Scientist: The target is 4a-hydroxytetrahydrobiopterin dehydratase from a Gammaproteobacteria bacterium: MNDLKRSGEAIRLLAGGDCVPRDGNYRLLSPVEGKAMLQHLPAVWRIEDQGTGKCLQRVYSCSEYTQAAAFTQQVATLAEQVNHHPRLVLEWRQLTVEINTHAVGGLAIGDFVFAARTELLGEQLGLTNEPG

The starting minibinder is: RISLEEYLSEVKGFPVDAFTRRLIAHSVLERAREEGTSRAKELAIEFLRRLIEEYDAEELRPYLEKVEALD

Computed backbone of the complex, before any changes:
């Protein structure tokens, strides 16, 4: 009981930040800072190194293709609302969400905020964050 | 999930704005609750007191009070 409530509080707190900084000044996170921020997300989130910079990535597995497609649509709607756009890859019953901040060539705090908001969408649609 | 002591080491140089400081303070409280040891409680208190003092971050005092109230 308390563990689920505490996990929801951490994600809700992170989700309350700005995906796009209000002053327009992005700050590239160091590897240590990125690792620390990752501790505030479900363990299924990973930092991946792309040739052009690091990104934050998760795969959501759904029971049906249409559920995965509906979730993809919800994440795209969120991206438009906050003006921060991940790479979304829908394949079969899986959605891969891949986030970084192009302006700094890597990860900024807003990427983790977006990931947390994506987690809240998943909860609303009944997607679980079970490890493994 | 890494230990409170490891977490504190990872975030030591990071609390650069009010938002990140609040995230860190919340996580310190959560991790101290989960470990449930006197040492975890002591580490959390020391860290939160320093964080509040260093950044004049009185808005974080509720997190410190909650840690101090742990059994």
């Amino acid at each position: 009981m308390n563990d689920l409530k505490r996990s929801g509080e951490a994600i809700r707190l992170l989700a309350g930040g700005d995906c796009v900084p209000r002053d327009g000044n992005y700050r590239l996170l160091s590897p240590v800072e990125g690792k620390a921020m990752l501790q505030h997300l479900p363990a299924v989130w990973r930092i991946e190194d792309q040739g052009t910079g690091k990104c934050l990535q998760r795969v959501y597995s759904c029971s049906e293709y249409t559920q995965a497609a509906a979730f993809t649509q919800q994440v795209a709607t969120l991206a438009e609302q906050v003006n921060h756009h991940p790479r979304l890859v829908l394949e079969w019953r899986q959605l891969t969400v891949e986030i970084n901040t192009h302006a700094v060539g890597g990860l900024a705090i807003g990427d983790f905020v977006f990931a947390a908001r994506t987690e809240l969408l998943g909860e609303q649609l009944g997607l679980t964050n079970e490890p493994g | 999930r890494i230990s409170l002591e490891e977490y504190l080491s990872e975030v030591k140089g990071f609390p650069v704005d009010a938002f990140t400081r609040r995230l860190i303070a919340h996580s310190v409280l959560e991790r101290a609750r989960e470990e449930g040891t006197s040492r975890a409680k002591e580490l959390a208190i020391e860290f939160l007191r320093r964080l509040i003092e260093e950044y004049d971050a009185e808005e974080l005092r509720p997190y410190l009070e909650k840690v101090e109230a742990l059994d």

Colleague: All the structures and binding outcomes here are computed predictions, not measurements.

Scientist: What does H26L do, in the binder's second helix?

Colleague: The modelled interaction gets stronger, so this becomes the baseline. Histidine lies against the target's A10 and L13; leucine keeps both and also reaches E9. A nonpolar chain plausibly suits that greasy helical surface better than a polar ring, though contacts elsewhere rearrange too.

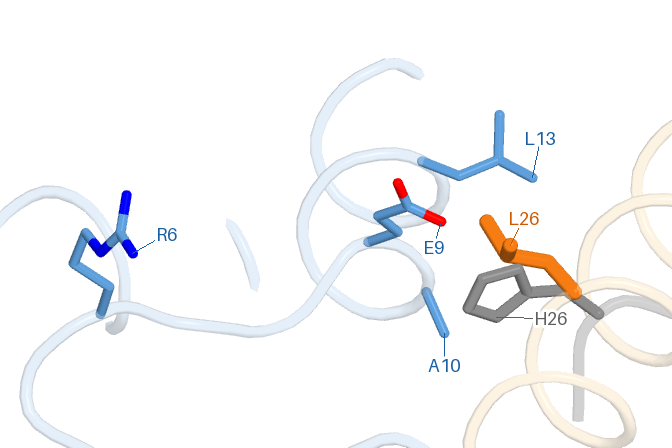
H26L beside target R6, E9, A10 and L13, with the old side chain gray, the new one orange and target residues blue. The close-ups each come from a single predicted structure, whose polar contacts are dashed; the text counts only contacts that most of the models share.

Scientist: And I2V, in the loop at the binder's N-terminus?

Colleague: That is a predicted loss, and the baseline stays. Isoleucine rests against target Q39, which valine, a carbon shorter, only grazes. The reduced contact may be the cost in this pose.

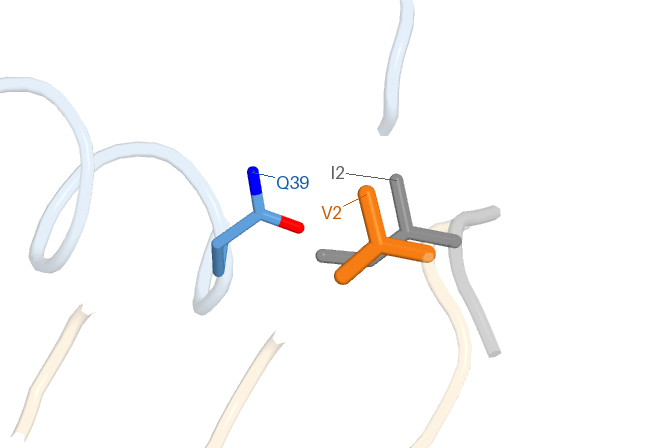
I2V with target Q39.

Scientist: What about I2V together with T20E and R31I, both in the second helix?

Colleague: This design is expected to be a stronger binder, and all three substitutions enter the baseline. The pose shifts. V2 now meets target K35. Where threonine only brushed target I109, E20 leans on it and forms a salt bridge with R27, although it also sits near the like-charged E33. Binder R31 gives up a hydrogen bond to the target's Q39 backbone, and isoleucine hardly reaches A36 or Q39. Meanwhile, binder Y7 leaves target Q39 and H40 for V32 and A36.

Scientist: Can we tell which substitution is responsible?

Colleague: No. I2V alone gives a predicted loss, which suggests its partners or the new pose matter, but neither partner is tested alone.

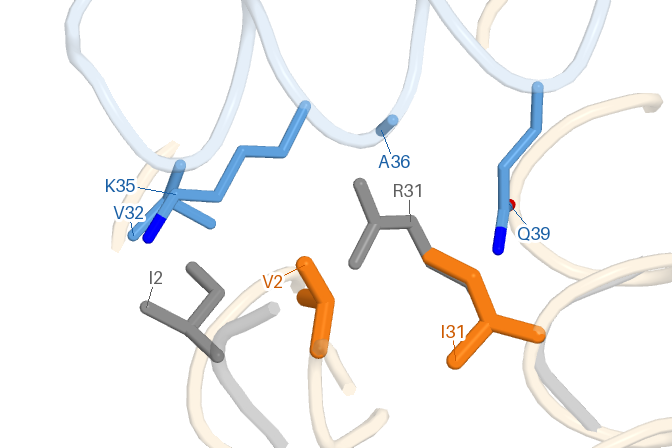
I2V and R31I near target V32, K35, A36 and Q39, with the old binder overlaid on the new pose.

Scientist: How does F14K fare, in the loop after the first helix?

Colleague: It brings a predicted gain and joins the baseline. In this pose, phenylalanine only skims target R27 and E33. Lysine lies along E33 and forms a salt bridge with it, which probably outweighs having the positive R27 nearby. Binder E10 also settles against target S30 and E33.

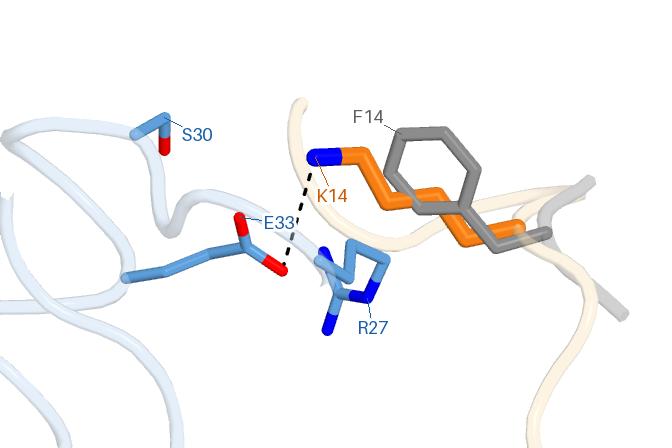
F14K with target R27, S30 and E33.

Scientist: What happens with A40S, in the third helix?

Colleague: The modelled interaction is essentially unchanged, so alanine stays. Neither residue keeps in contact with the target, leaving the added hydroxyl no partner there.

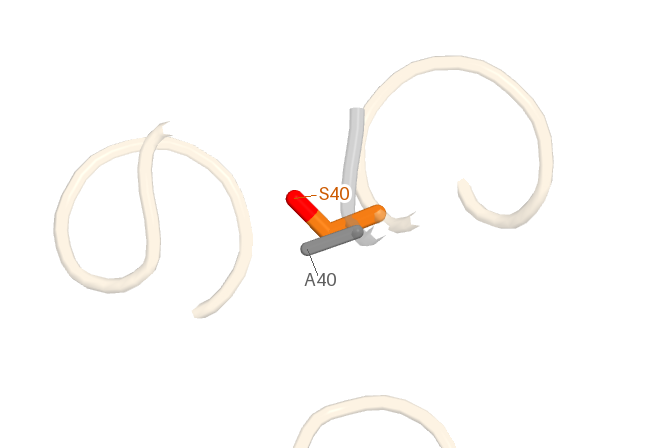
A40S, with no target residue close enough to draw.

Scientist: Back at the N-terminus, what about V2M?

Colleague: Predicted binding is about level, and the baseline keeps valine. The longer methionine adds target V32 and A36 to the K35 contact, but binder Y7 loses V32. One contact may simply replace another.

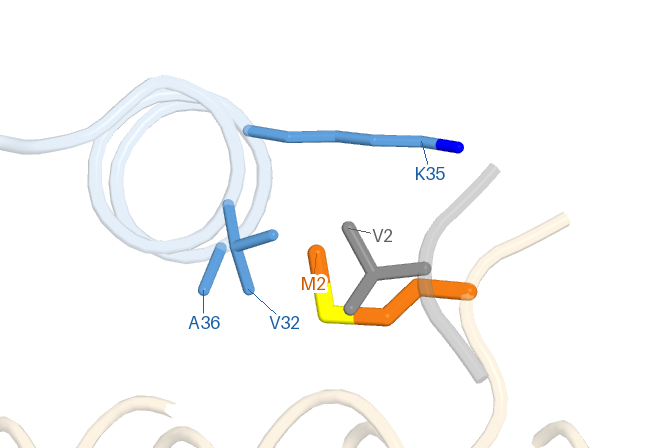
V2M beside target V32, K35 and A36.

Scientist: Suppose we combine K12A in the loop, R21Q in the second helix and E54R in the third?

Colleague: There is no clear predicted change, and none is kept. These positions have no lasting target contact before or after, which may be why altering their charges matters so little. Binder K14 loses some close contact with target E33, while L26 picks up L13.

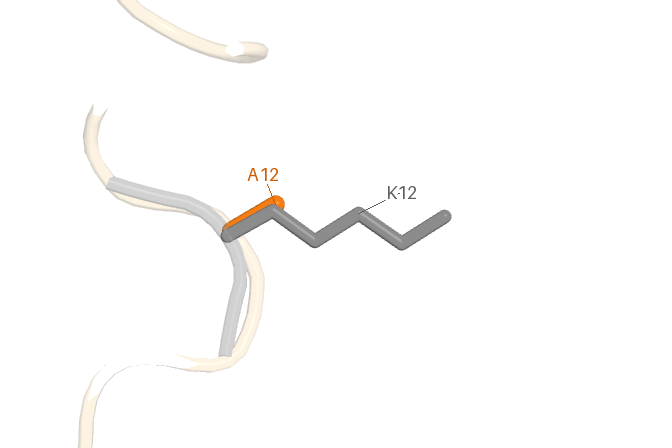
K12A, with no target residue near enough to show.

Scientist: What does K14R do?

Colleague: It is expected to bind about as well, so lysine remains. Arginine keeps the salt bridge to target E33 and the proximity to R27, though it lies less snugly against E33. The shared positive charge seems to matter more than the shape.

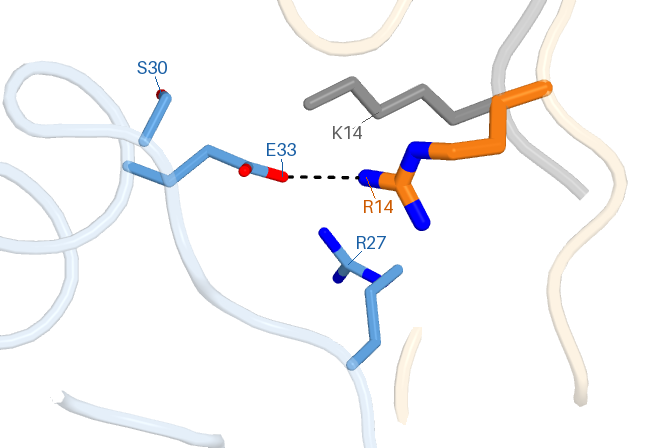
K14R with target R27, S30 and E33.

Scientist: And V2I with E30Y and E34Q, further along the second helix?

Colleague: The prediction hardly moves, and neither does the baseline. Isoleucine adds target A36 to K35. Tyrosine trades glutamate's hydrogen bond to target H40 for surface contact with Q39 and H40. Glutamine preserves the hydrogen bond to Q39, which needs no charge. The effects could each be small, or could cancel.

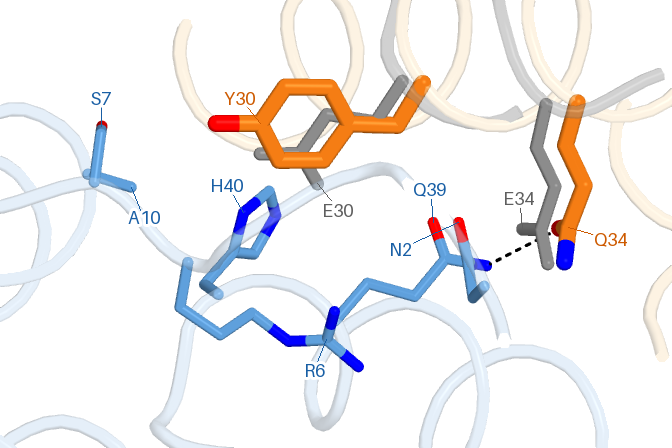
E30Y and E34Q near target N2, R6, S7, A10, Q39 and H40.

Scientist: How about L26M?

Colleague: The modelled interaction holds steady, and leucine stays. In the current pose, leucine sits against target A10 and H40. Methionine, similarly nonpolar, keeps both and reaches L13, with no evident benefit.

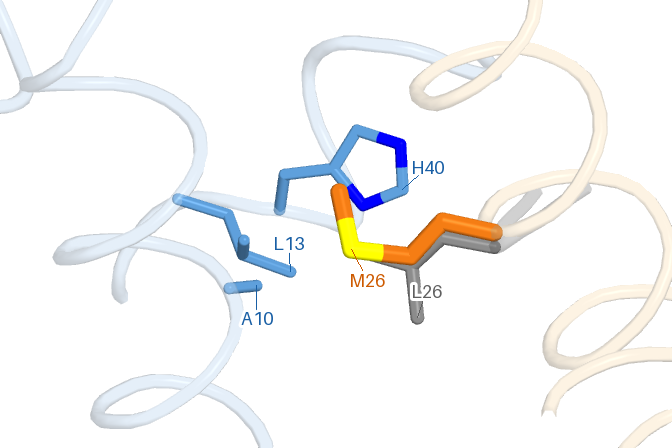
L26M with target A10, L13 and H40.

Scientist: What comes of E34L?

Colleague: Neither a predicted gain nor a loss, so it isn't carried forward. Leucine cannot make glutamate's hydrogen bond to target Q39 and scarcely meets that residue. The bond apparently contributes little, perhaps because water competes for it.

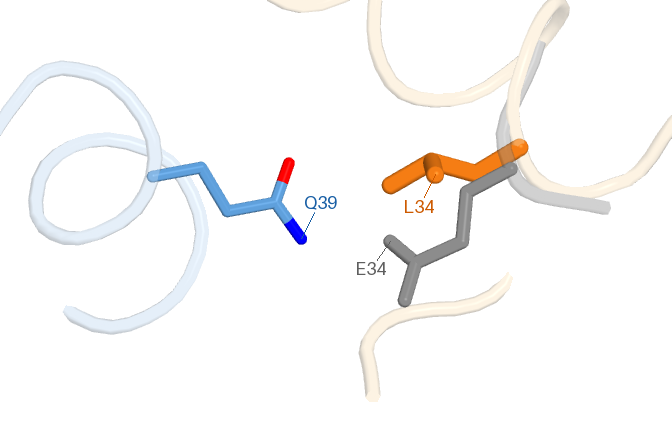
E34L beside target Q39.

Scientist: And its neighbor, with R33F?

Colleague: Expected binding is much the same, and the baseline retains arginine. That arginine lies against target R6 despite their matching charges, whereas phenylalanine contacts M1 instead. Removing the repulsion might be expected to help, so the contacts don't explain the flat result.

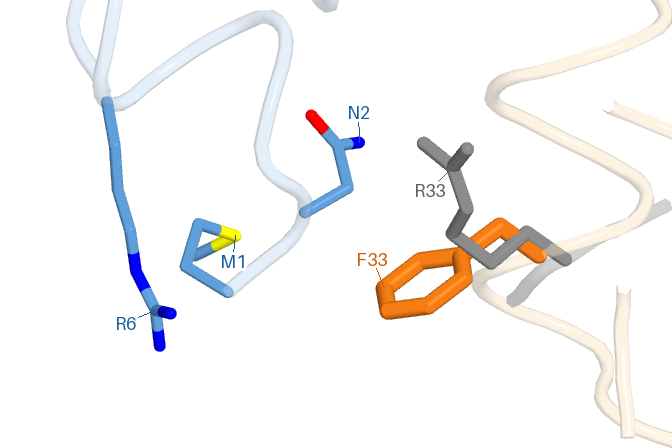
R33F near target M1, N2 and R6.

Scientist: What does E20Y do?

Colleague: It leaves the modelled interaction about where it was, so E20 stays. Tyrosine gives up the salt bridge to target R27, donates a hydrogen bond to E33 and keeps the I109 contact. Binder Y7 and E10 lose some contact with target V32 and E33, respectively. The salt bridge looks replaceable, at least by a residue that finds another polar partner.

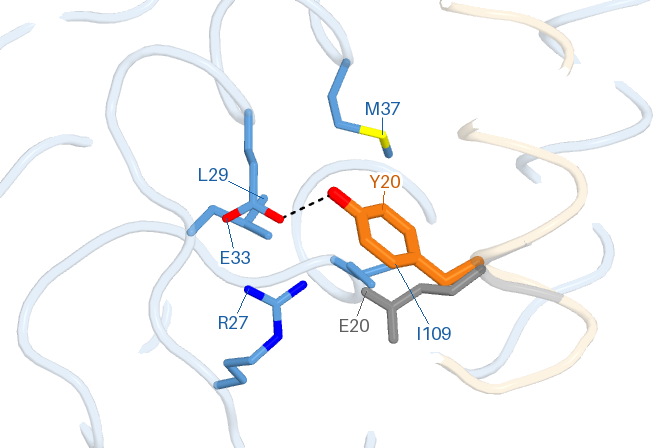
E20Y with target R27, L29, E33, M37 and I109.

Scientist: What about L23V, in the middle of that helix?

Colleague: No real difference is predicted, and leucine is retained. It nestles among target L13, L14 and M37. Valine keeps L14 and M37 and exchanges L13 for I109, while binder L26 takes up L13. This hydrophobic patch seems to accommodate either size.

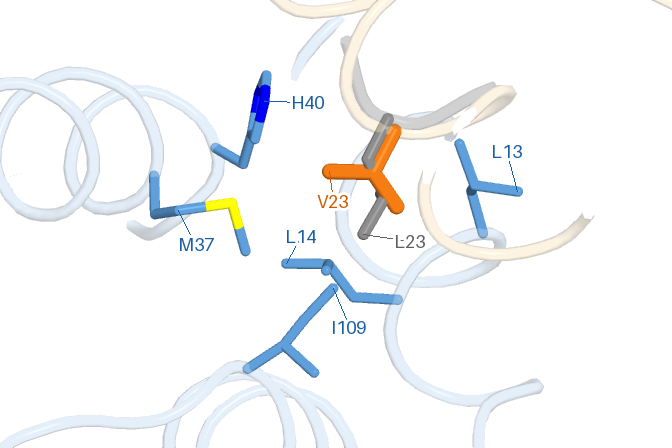
L23V among target L13, L14, M37, H40 and I109.

Scientist: How does L26R compare?

Colleague: It is predicted to be on a par with the baseline, which keeps leucine. Arginine preserves the contacts with target A10 and H40 and adds hydrogen bonds to H40 and the Q39 backbone. Its hydrocarbon stem may stand in for leucine, while the cost of pulling its charge from water may offset the new bonds.

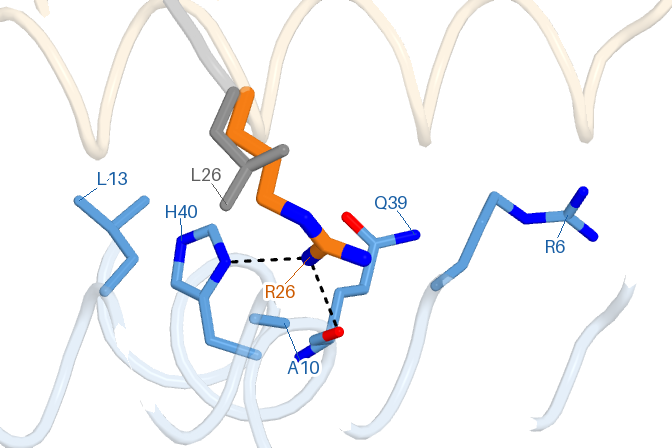
L26R with target R6, A10, L13, Q39 and H40.

Scientist: And R22N, earlier in the same helix?

Colleague: Modelled binding is effectively the same, so R22 stays. Both side chains touch target L13, which suggests that this contact needs neither arginine's length nor its charge.

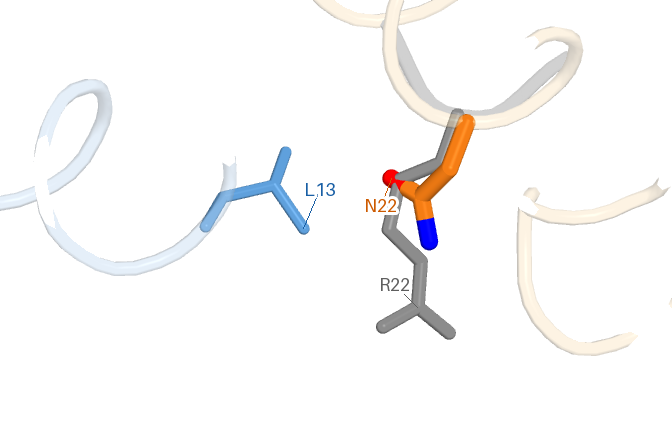
R22N beside target L13.

Scientist: What happens when V11R in the first helix is combined with K14N and E20V?

Colleague: That design is expected to be a weaker binder, and the baseline stands. Position 11 only grazes target E33 either way. N14 and V20 have no lasting target contact, so the salt bridges to E33 and R27 go, along with position 20's hold on I109. Binder E10 also loses its hydrogen bond to target S30, though K12 gains one to E33 through its backbone. Losing the charged pairs is a plausible cause, but no substitution can be singled out.

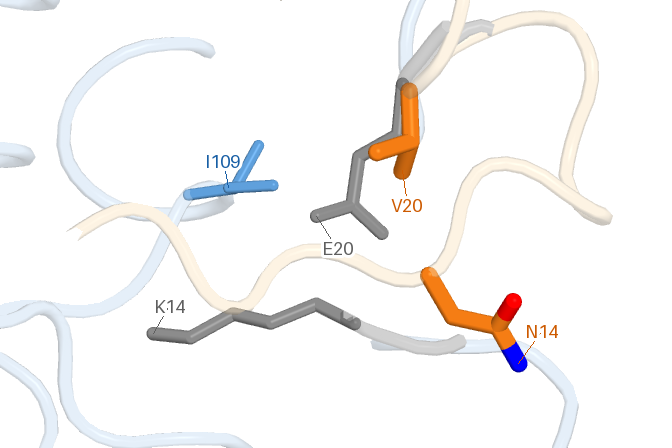
K14N and E20V with target I109, the old binder overlaid on the new pose.

Scientist: Which design is best overall?

Colleague: The one carrying I2V, F14K, T20E, H26L and R31I. It shows a large predicted gain over the start, with a confidently modelled interface. Its sequence is: RVSLEEYLSEVKGKPVDAFERRLIALSVLEIAREEGTSRAKELAIEFLRRLIEEYDAEELRPYLEKVEALD

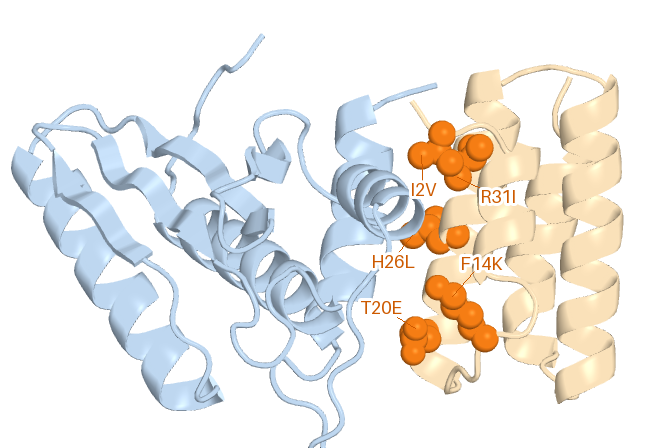
The final complex, with the target pale blue, the binder pale orange and side chains that differ from the start as orange spheres.

Scientist: So what does this target want from a binder?

Colleague: The predictions favor a nonpolar center with polar partners around it. Binder F19 covers target L14, G17 and V113, and L23 covers L13, L14 and M37, where valine also serves. Position 26, over target A10 and H40, suits a side chain with a hydrocarbon stretch: leucine, methionine or arginine. Binder V2, E6 and Y7 cover target V32, K35 and A36, and enlarging position 2 adds no clear predicted gain in this pose. Binder E10 hydrogen-bonds to target S30, and S27 and E30 to H40. F19, E6, Y7, E10 and S27 are never varied, so their roles rest on contacts alone.

Beside target R27 and E33, the predictions favor a positive residue at 14, and at 20 a glutamate or tyrosine that reaches both I109 and a polar partner. Positions 22, 33 and 34 look tolerant, and changes away from the interface offer little. Avoid shortening I2 on its own in the earlier pose, and be wary of combinations that leave both 14 and 20 out of reach of the target.